# Designing a minibinder for the PDZ domain of PDLIM7

The target is the PDZ domain of human PDZ and LIM domain protein 7 (PDLIM7).

Target sequence: MDSFKVVLEGPAPWGFRLQGGKDFNVPLSISRLTPGGKAAQAGVAVGDWVLSIDGENAGSLTHIEAQNKIRACGERLSLGLSRAQ

The binder is an 86-residue miniprotein with this starting sequence: SFEKVDEELLEILKEEIKKELPDLTDFEIEILAARILENGIEFYKSDSPQLDPNDVDEEDYYEFFMDFLEQVKKSGIFQKEAKKIR

Co-folded model of the target and the binder:
């Protein structure tokens, strides 16, 4: 298991979709990437778990709460990610 | 159109609710399906700005909603939301 951080330079779109969240009782994870998008260029992969959004722990966020935090970021989005080996 | 996709999804939702909660009346199924459709639309609208606008179309919406529906089924949301109606 690797844990790492990516920083995406704005503005949106960031080039990913989430799935999961506290309301579904599963971890937030990356479910889709835009080919050639910002997240893909930064090395994000489908299946990555989202541990934090802008430094805040994402483990207790519902799906919409996570999207709200992403939407509230300015010109810079920081994601803490985890990837299984 | 997205409206045509919404109509199809509503019918799929009604069928899935009837399977899982056979004790609900047709009226209750209609209300529950509409609420869950609205939730899925809200999720899609919240998620779509993160993707490239070129990737956001009716096919993407349908695929997103089918995945959303599977999450709803697995998490017991049909039963949870049905209690709010009754």

The site on the target runs from the loop at A12 to G15, along the strand at F16 to Q19, to a short helical turn bearing F24. A helix carrying H63, I64, Q67, I70 and R71 lines one side, and R32 and T34 lie on the other.

Every structure and binding outcome here is computed, and none is measured. Each step changes the parent, meaning the best design so far, and is judged against it.

## Contacts with the strand and F24

Step 1 makes F64L in the binder's third helix, where the phenylalanine rests against the target's R17. Compared with the parent, the variant shows a large loss of predicted affinity. It has no reliable bound arrangement. Leucine may be too small to replace the ring, either against arginine or within the binder's own fold.

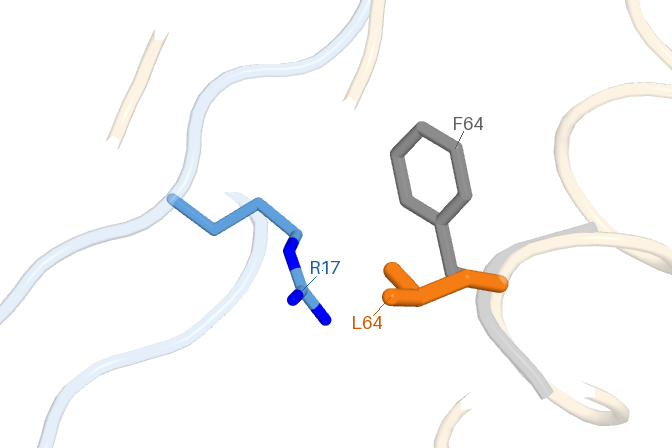
F64L near the target's R17, with the variant overlaid on the parent's pose; in the close-ups, the old side chain is gray, the new one orange and target residues blue. Dashes in these pictures mark polar contacts in a single prediction; a bond that most other predictions lack is treated as absent in the text.

Step 2 combines L51P and F68L. Binder L51, in the loop after the second helix, lies against the target's F16 and R17, while F68 in the third helix meets the target's F24. With both in place, the binder is predicted to underperform the parent badly, and its position becomes uncertain. Proline restricts the backbone and leucine gives up an aromatic face, so either could be responsible.

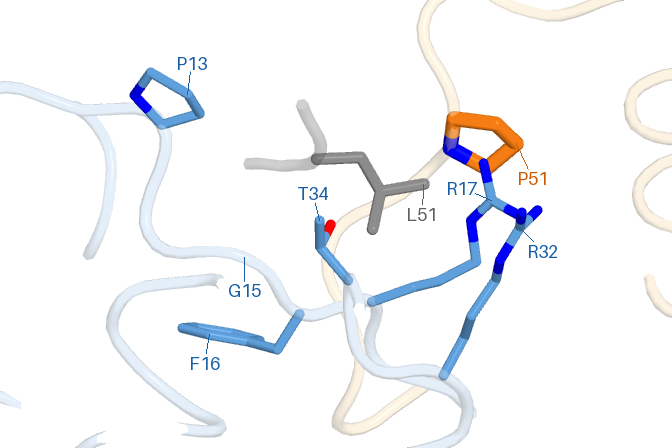
L51P overlaid on the parent's pose, with target residues including F16, R17 and T34.

Step 3 pairs D60A with Q71I, both in the third helix. Binder D60 forms salt bridges with the target's R17 and R32. Binder Q71 hydrogen-bonds to the backbone of target G20 and touches F24. If these changes are made, binding is expected to be far poorer. No dependable complex emerges. Neither new side chain can make the old polar contacts, though the cost cannot be divided between them.

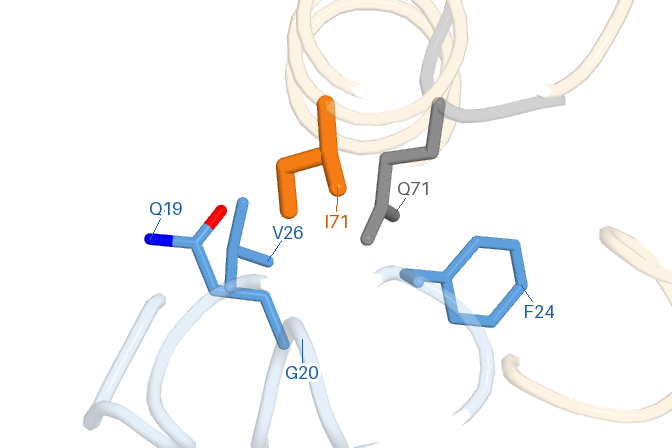
Q71I beside the target's Q19, G20, F24 and V26.

Step 4 makes F43A in the second helix, at a residue that contacts the target's F24, H63 and I64. The change is classed as reducing predicted affinity, and the binder cannot be placed with confidence. A methyl group probably leaves too much of this largely hydrophobic patch uncovered.

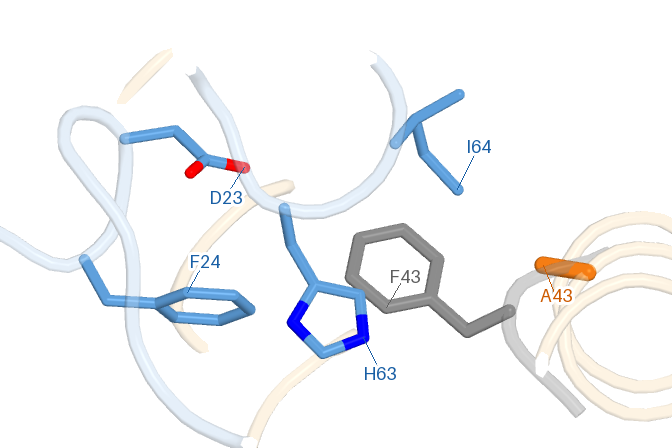
F43A with the target's D23, F24, H63 and I64.

## The flanks at R32 and R71

Step 5 makes D55E, at a binder loop residue that only grazes the target's R32 and T34. Relative to the parent, the variant gains predicted affinity. The glutamate forms a salt bridge with R32, and both hydrogen-bonds to T34 and rests against it. Its extra methylene apparently brings the same charge within reach of these partners. D55E is carried forward.

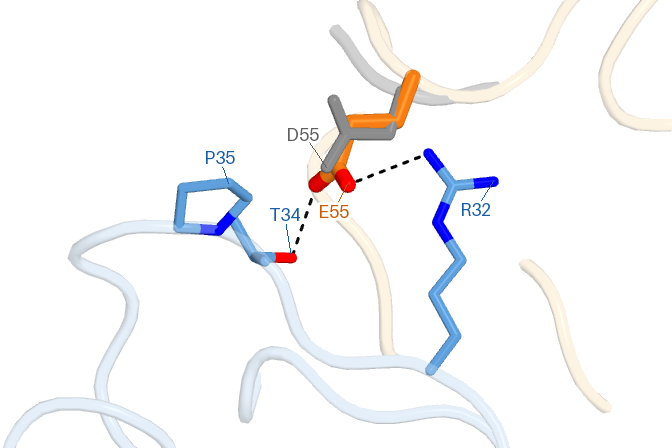
D55E near the target's R32, T34 and P35.

Step 6 combines L51K and E55N. Binder L51 now touches the target's F16 and R32, and E55 holds its links to R32 and T34. The variant is predicted to fall far short of the parent and has no trustworthy pose. Lysine brings positive charge near target arginines while asparagine removes a negative one. Both seem unsuitable, but neither is tested alone.

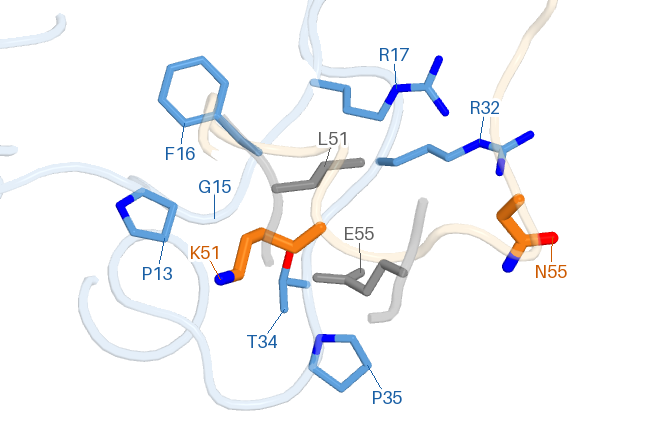
L51K and E55N with target residues including F16, R17, R32 and T34.

Step 7 makes P49E in the second helix, where the proline just brushes the target's P13. Binding is likely to be better, according to the prediction. The glutamate forms a salt bridge with the target's R71. Nearby, binder S48 gains a hydrogen bond to target R17, and binder Q50 trades one to Q67 for one to W14. The backbone of binder S46 lets go of R71. The new charge pair is the simplest explanation, although removing proline may also relax the helix. P49E joins the parent.

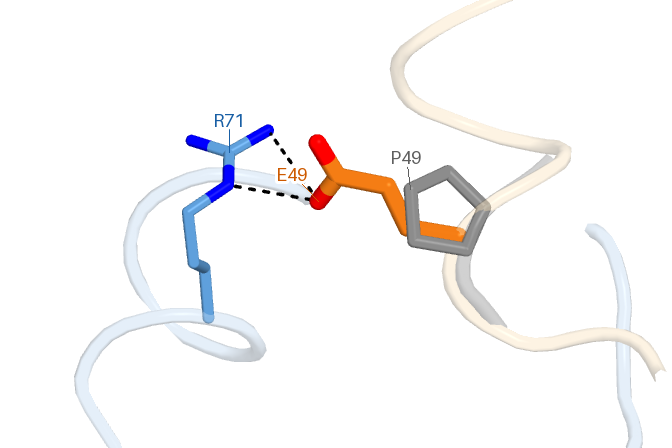
P49E and the target's R71.

## Around F24 and the W14 loop

Step 8 introduces S48Y and S75Y. Binder S48 hydrogen-bonds to the target's R17, and S75, in the third helix, sits against the target's F24. The pair rates as strongly affinity-reducing in the prediction, with no well-defined complex. Either tyrosine could crowd a space that suits serine.

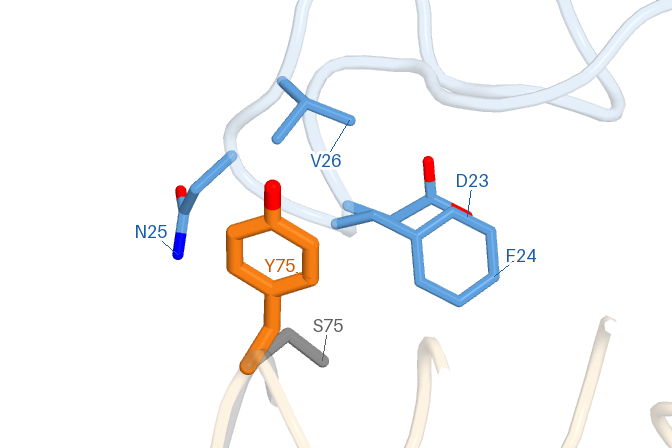
S75Y overlaid on the parent's pose, with the target's D23, F24, N25 and V26.

Step 9 makes V72A, at a third-helix residue in only marginal contact with the target's F24. Against the parent, the variant loses predicted affinity. Alanine keeps the same faint contact, so the interface does not explain the result. Valine may help support the binder's own packing.

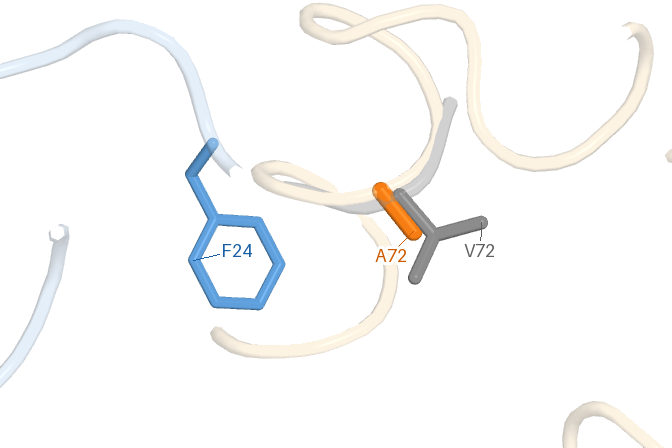
V72A beside the target's F24.

Step 10 makes Q50K in the second helix. The glutamine lies against the target's W14, hydrogen-bonds to it, and pairs backbone to backbone with G15. With lysine in place, the binder is expected to underperform the parent. Lysine makes backbone bonds with W14 and G15, touches W14, F16 and I70, and hydrogen-bonds to Q67. Meanwhile, binder D47 loses packing with target H63, and binder L51 with R32. Despite its broad contact, a positive side chain may be costly in this partly hydrophobic recess.

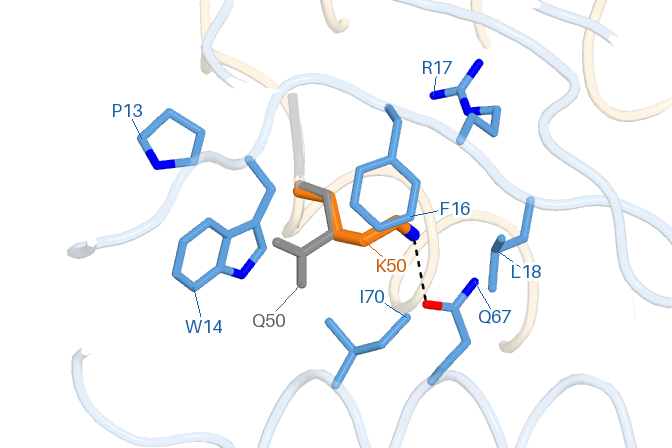
Q50K among target residues including W14, F16, Q67 and I70.

## Side chains facing R17, F24 and I64

Step 11 makes F64Y, at the binder ring that rests on the target's R17. Predicted binding is comparable, and the parent is retained. Tyrosine keeps the contact with R17. Binder Q50 shifts its hydrogen bond to the backbone of target W14, and binder L51 loses touch with R32. Set beside F64L, this suggests that the ring matters and that the hydroxyl adds no benefit.

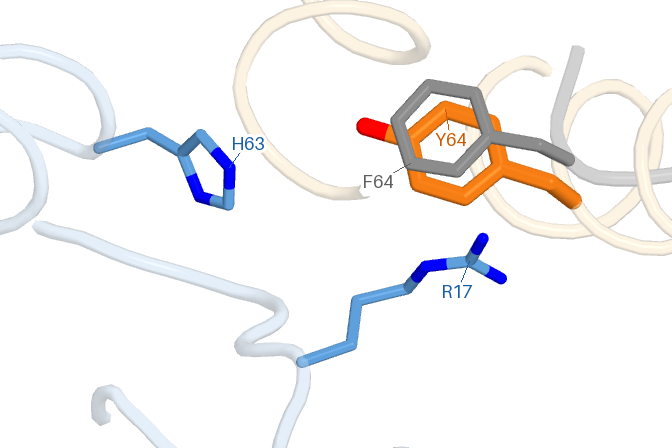
F64Y with the target's R17 and H63.

Step 12 combines F43I and S75A. Binder F43 covers the target's F24, H63 and I64, and S75 also meets F24. The pair is classed as enhancing predicted affinity. Both new residues keep those partners, although binder S48 and F64 loosen from target R17, and L51 from R32. Isoleucine seems to supply the bulk that alanine lacked at 43, while alanine at 75 is small, nonpolar and favorable to a helix. The contacts do not show which change brings the gain, and both are carried forward.

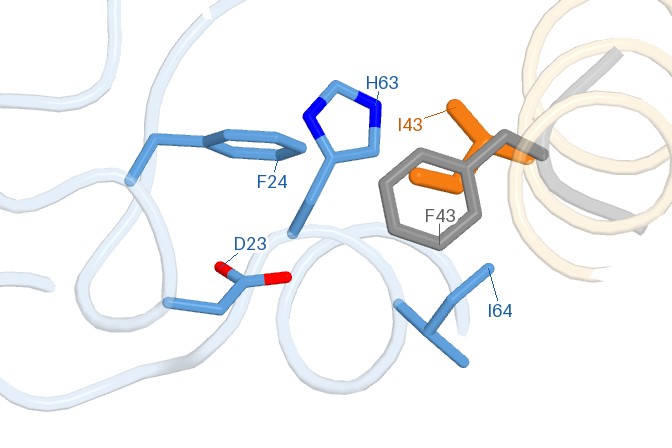
F43I with the target's D23, F24, H63 and I64.

Step 13 pairs E42F with L51F. Binder E42, in the second helix, leans on the target's I64, and L51 on its F16. In comparison to the parent, predicted affinity drops sharply. The binder shifts, and neither phenylalanine keeps a stable contact with the target. Binder S46 and E55 lose their hydrogen bonds to target R71 and T34, respectively, and binder D47 leaves R17. One or both rings may be too bulky for the original fit.

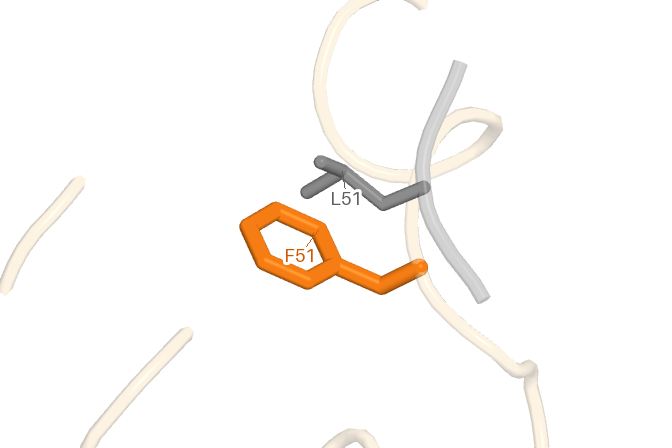
L51F, with the parent overlaid on the new pose and no target residue close enough to be drawn.

Step 14 makes A75E, where the binder's alanine meets the target's F24. With this change, the binder is predicted to trail the parent by a wide margin. Glutamate still touches F24, but binder Q71 loses its hydrogen bond to the backbone of target G20, while binder Q50 regains one to Q67. A longer, charged side chain probably fits poorly against the ring, and the target's nearby D23 may repel it.

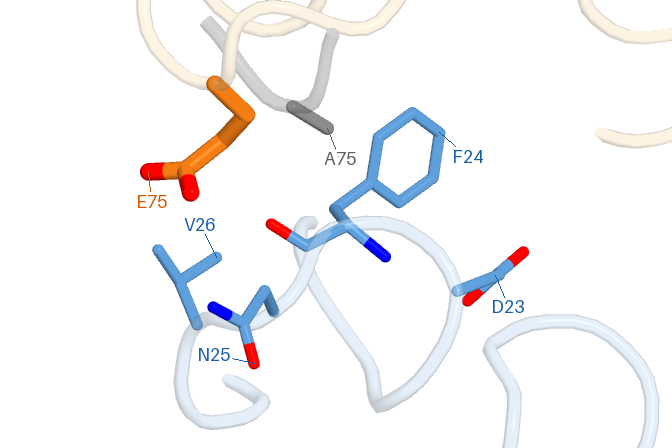
A75E beside the target's D23, F24, N25 and V26.

Step 15 makes F64Y in the current parent, where binder F64 only skims the target's R17. Binding is expected to be poorer. Tyrosine's contact is just as faint, and binder S48 recovers its hydrogen bond to R17, so the contacts offer no clear cause. A change that is neutral in step 11 is predicted to cost something once F43I and S75A are present.

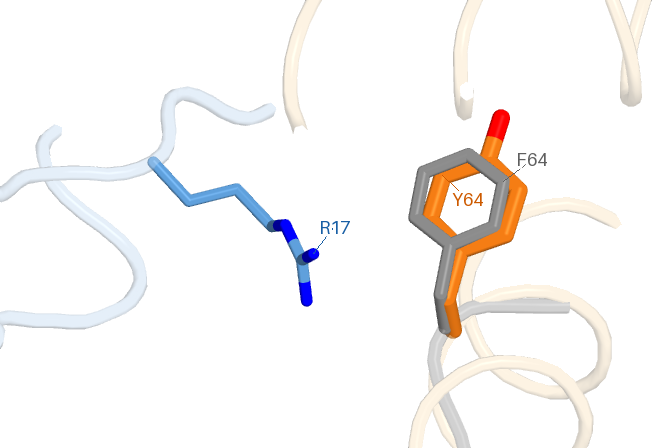
F64Y and the target's R17.

Step 16 makes F68Y, at a binder ring that lies against the target's F24. The prediction classes it as affinity-neutral, so the parent stands. Tyrosine preserves the contact, and its hydroxyl seems to be accommodated without finding a target partner.

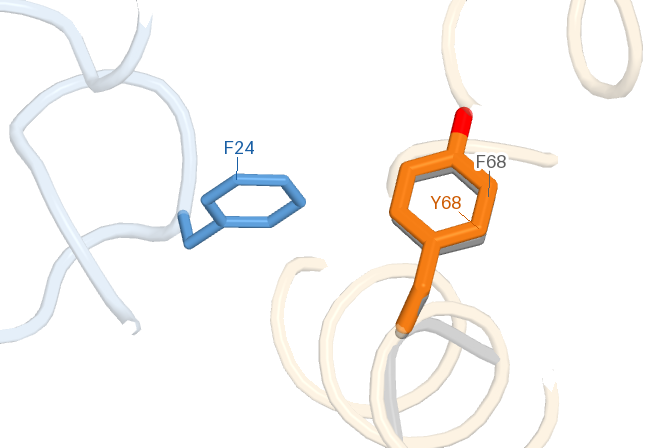
F68Y beside the target's F24.

## Acidic contacts and the rim of F24

Step 17 combines D47Y and A75E. Binder D47, in the second helix, touches the target's R17 and H63 and hydrogen-bonds to H63 and Q67. Binder A75 meets the target's F24. Compared with the parent, the variant suffers a large predicted loss of affinity, and no credible pose is found. Tyrosine could disrupt the aspartate's polar network, but A75E alone is already very costly, so the effect of D47Y is unknown.

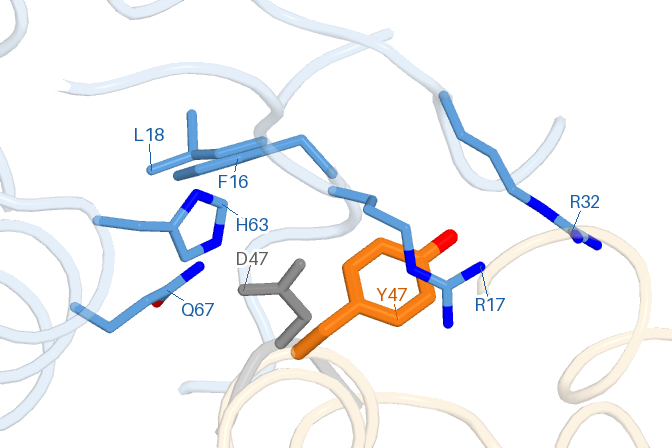
D47Y overlaid on the parent's pose, with target residues including R17, H63 and Q67.

Step 18 makes D60E, at the binder aspartate that bridges the target's R17 and R32. With glutamate in place, the binder is predicted to do far worse than the parent. The salt bridges persist, and binder D47 even gains one with R17, so the contacts do not account for the loss. Perhaps the extra length that helps at 55 causes strain where aspartate already reaches its partners.

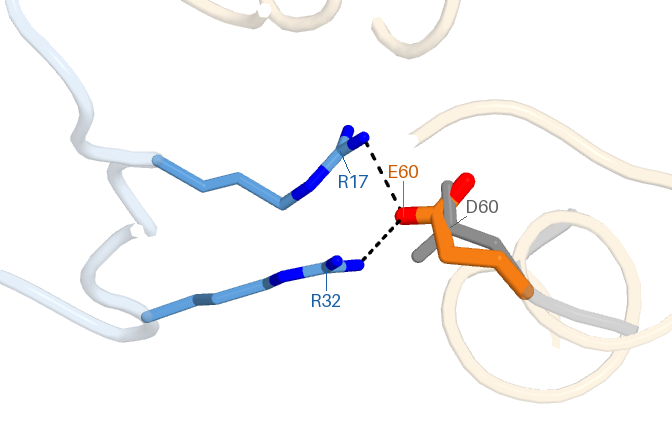
D60E with the target's R17 and R32.

Step 19 pairs T25S with I77L. Binder T25 is a loop residue with no persistent target contact, and I77, in the fourth helix, touches the target's F24. Binding is expected to be comparable, and the parent is kept. Serine stays clear of the target and leucine maintains the contact with F24, as might be expected of such conservative changes.

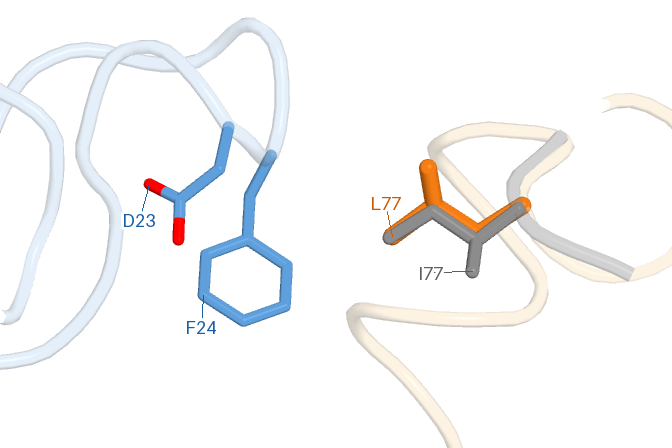
I77L near the target's D23 and F24.

## The whole interface

The best design is the one from step 12, carrying F43I, P49E, D55E and S75A. It is predicted to bind far better than the starting design, with a confidently modelled interface.

Final sequence: SFEKVDEELLEILKEEIKKELPDLTDFEIEILAARILENGIEIYKSDSEQLDPNEVDEEDYYEFFMDFLEQVKKAGIFQKEAKKIR

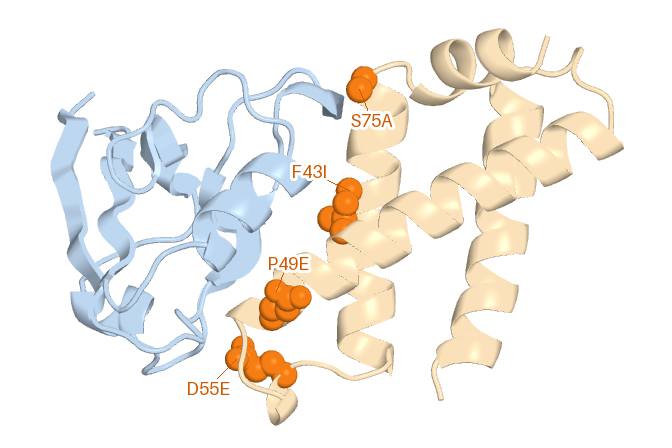
The final complex, with the target pale blue, the binder pale orange and side chains that differ from the start as orange spheres.

The predictions favor a snug, mostly nonpolar surround for the target's F24. On the binder, this means a substantial hydrophobic residue at 43, phenylalanine or tyrosine at 68, alanine at 75, and isoleucine or leucine at 77. Valine is preferred to alanine at 72, and Q71 ties this patch to the backbone of target G20.

They also favor acidic side chains of suitable length facing the target's arginines: aspartate at binder position 60 for R17 and R32, and glutamate at 49 for R71. Glutamate is preferred at 55 too, where it holds target T34 in the final model, though its salt bridge to R32 does not persist. In the middle of the site, binder D47 bonds to target H63 and Q67, Q50 pairs with the backbone of G15, and L51 rests on F16. Phenylalanine remains the safest choice at binder position 64.

The predictions argue against alanine at binder position 43, lysine at 50, glutamate at 60 or 75, and leucine at 64. Every variant replacing L51 also fares badly, though always with a second change. Extra contacts alone are a poor guide here, and a side chain's size and charge need to suit the place it occupies.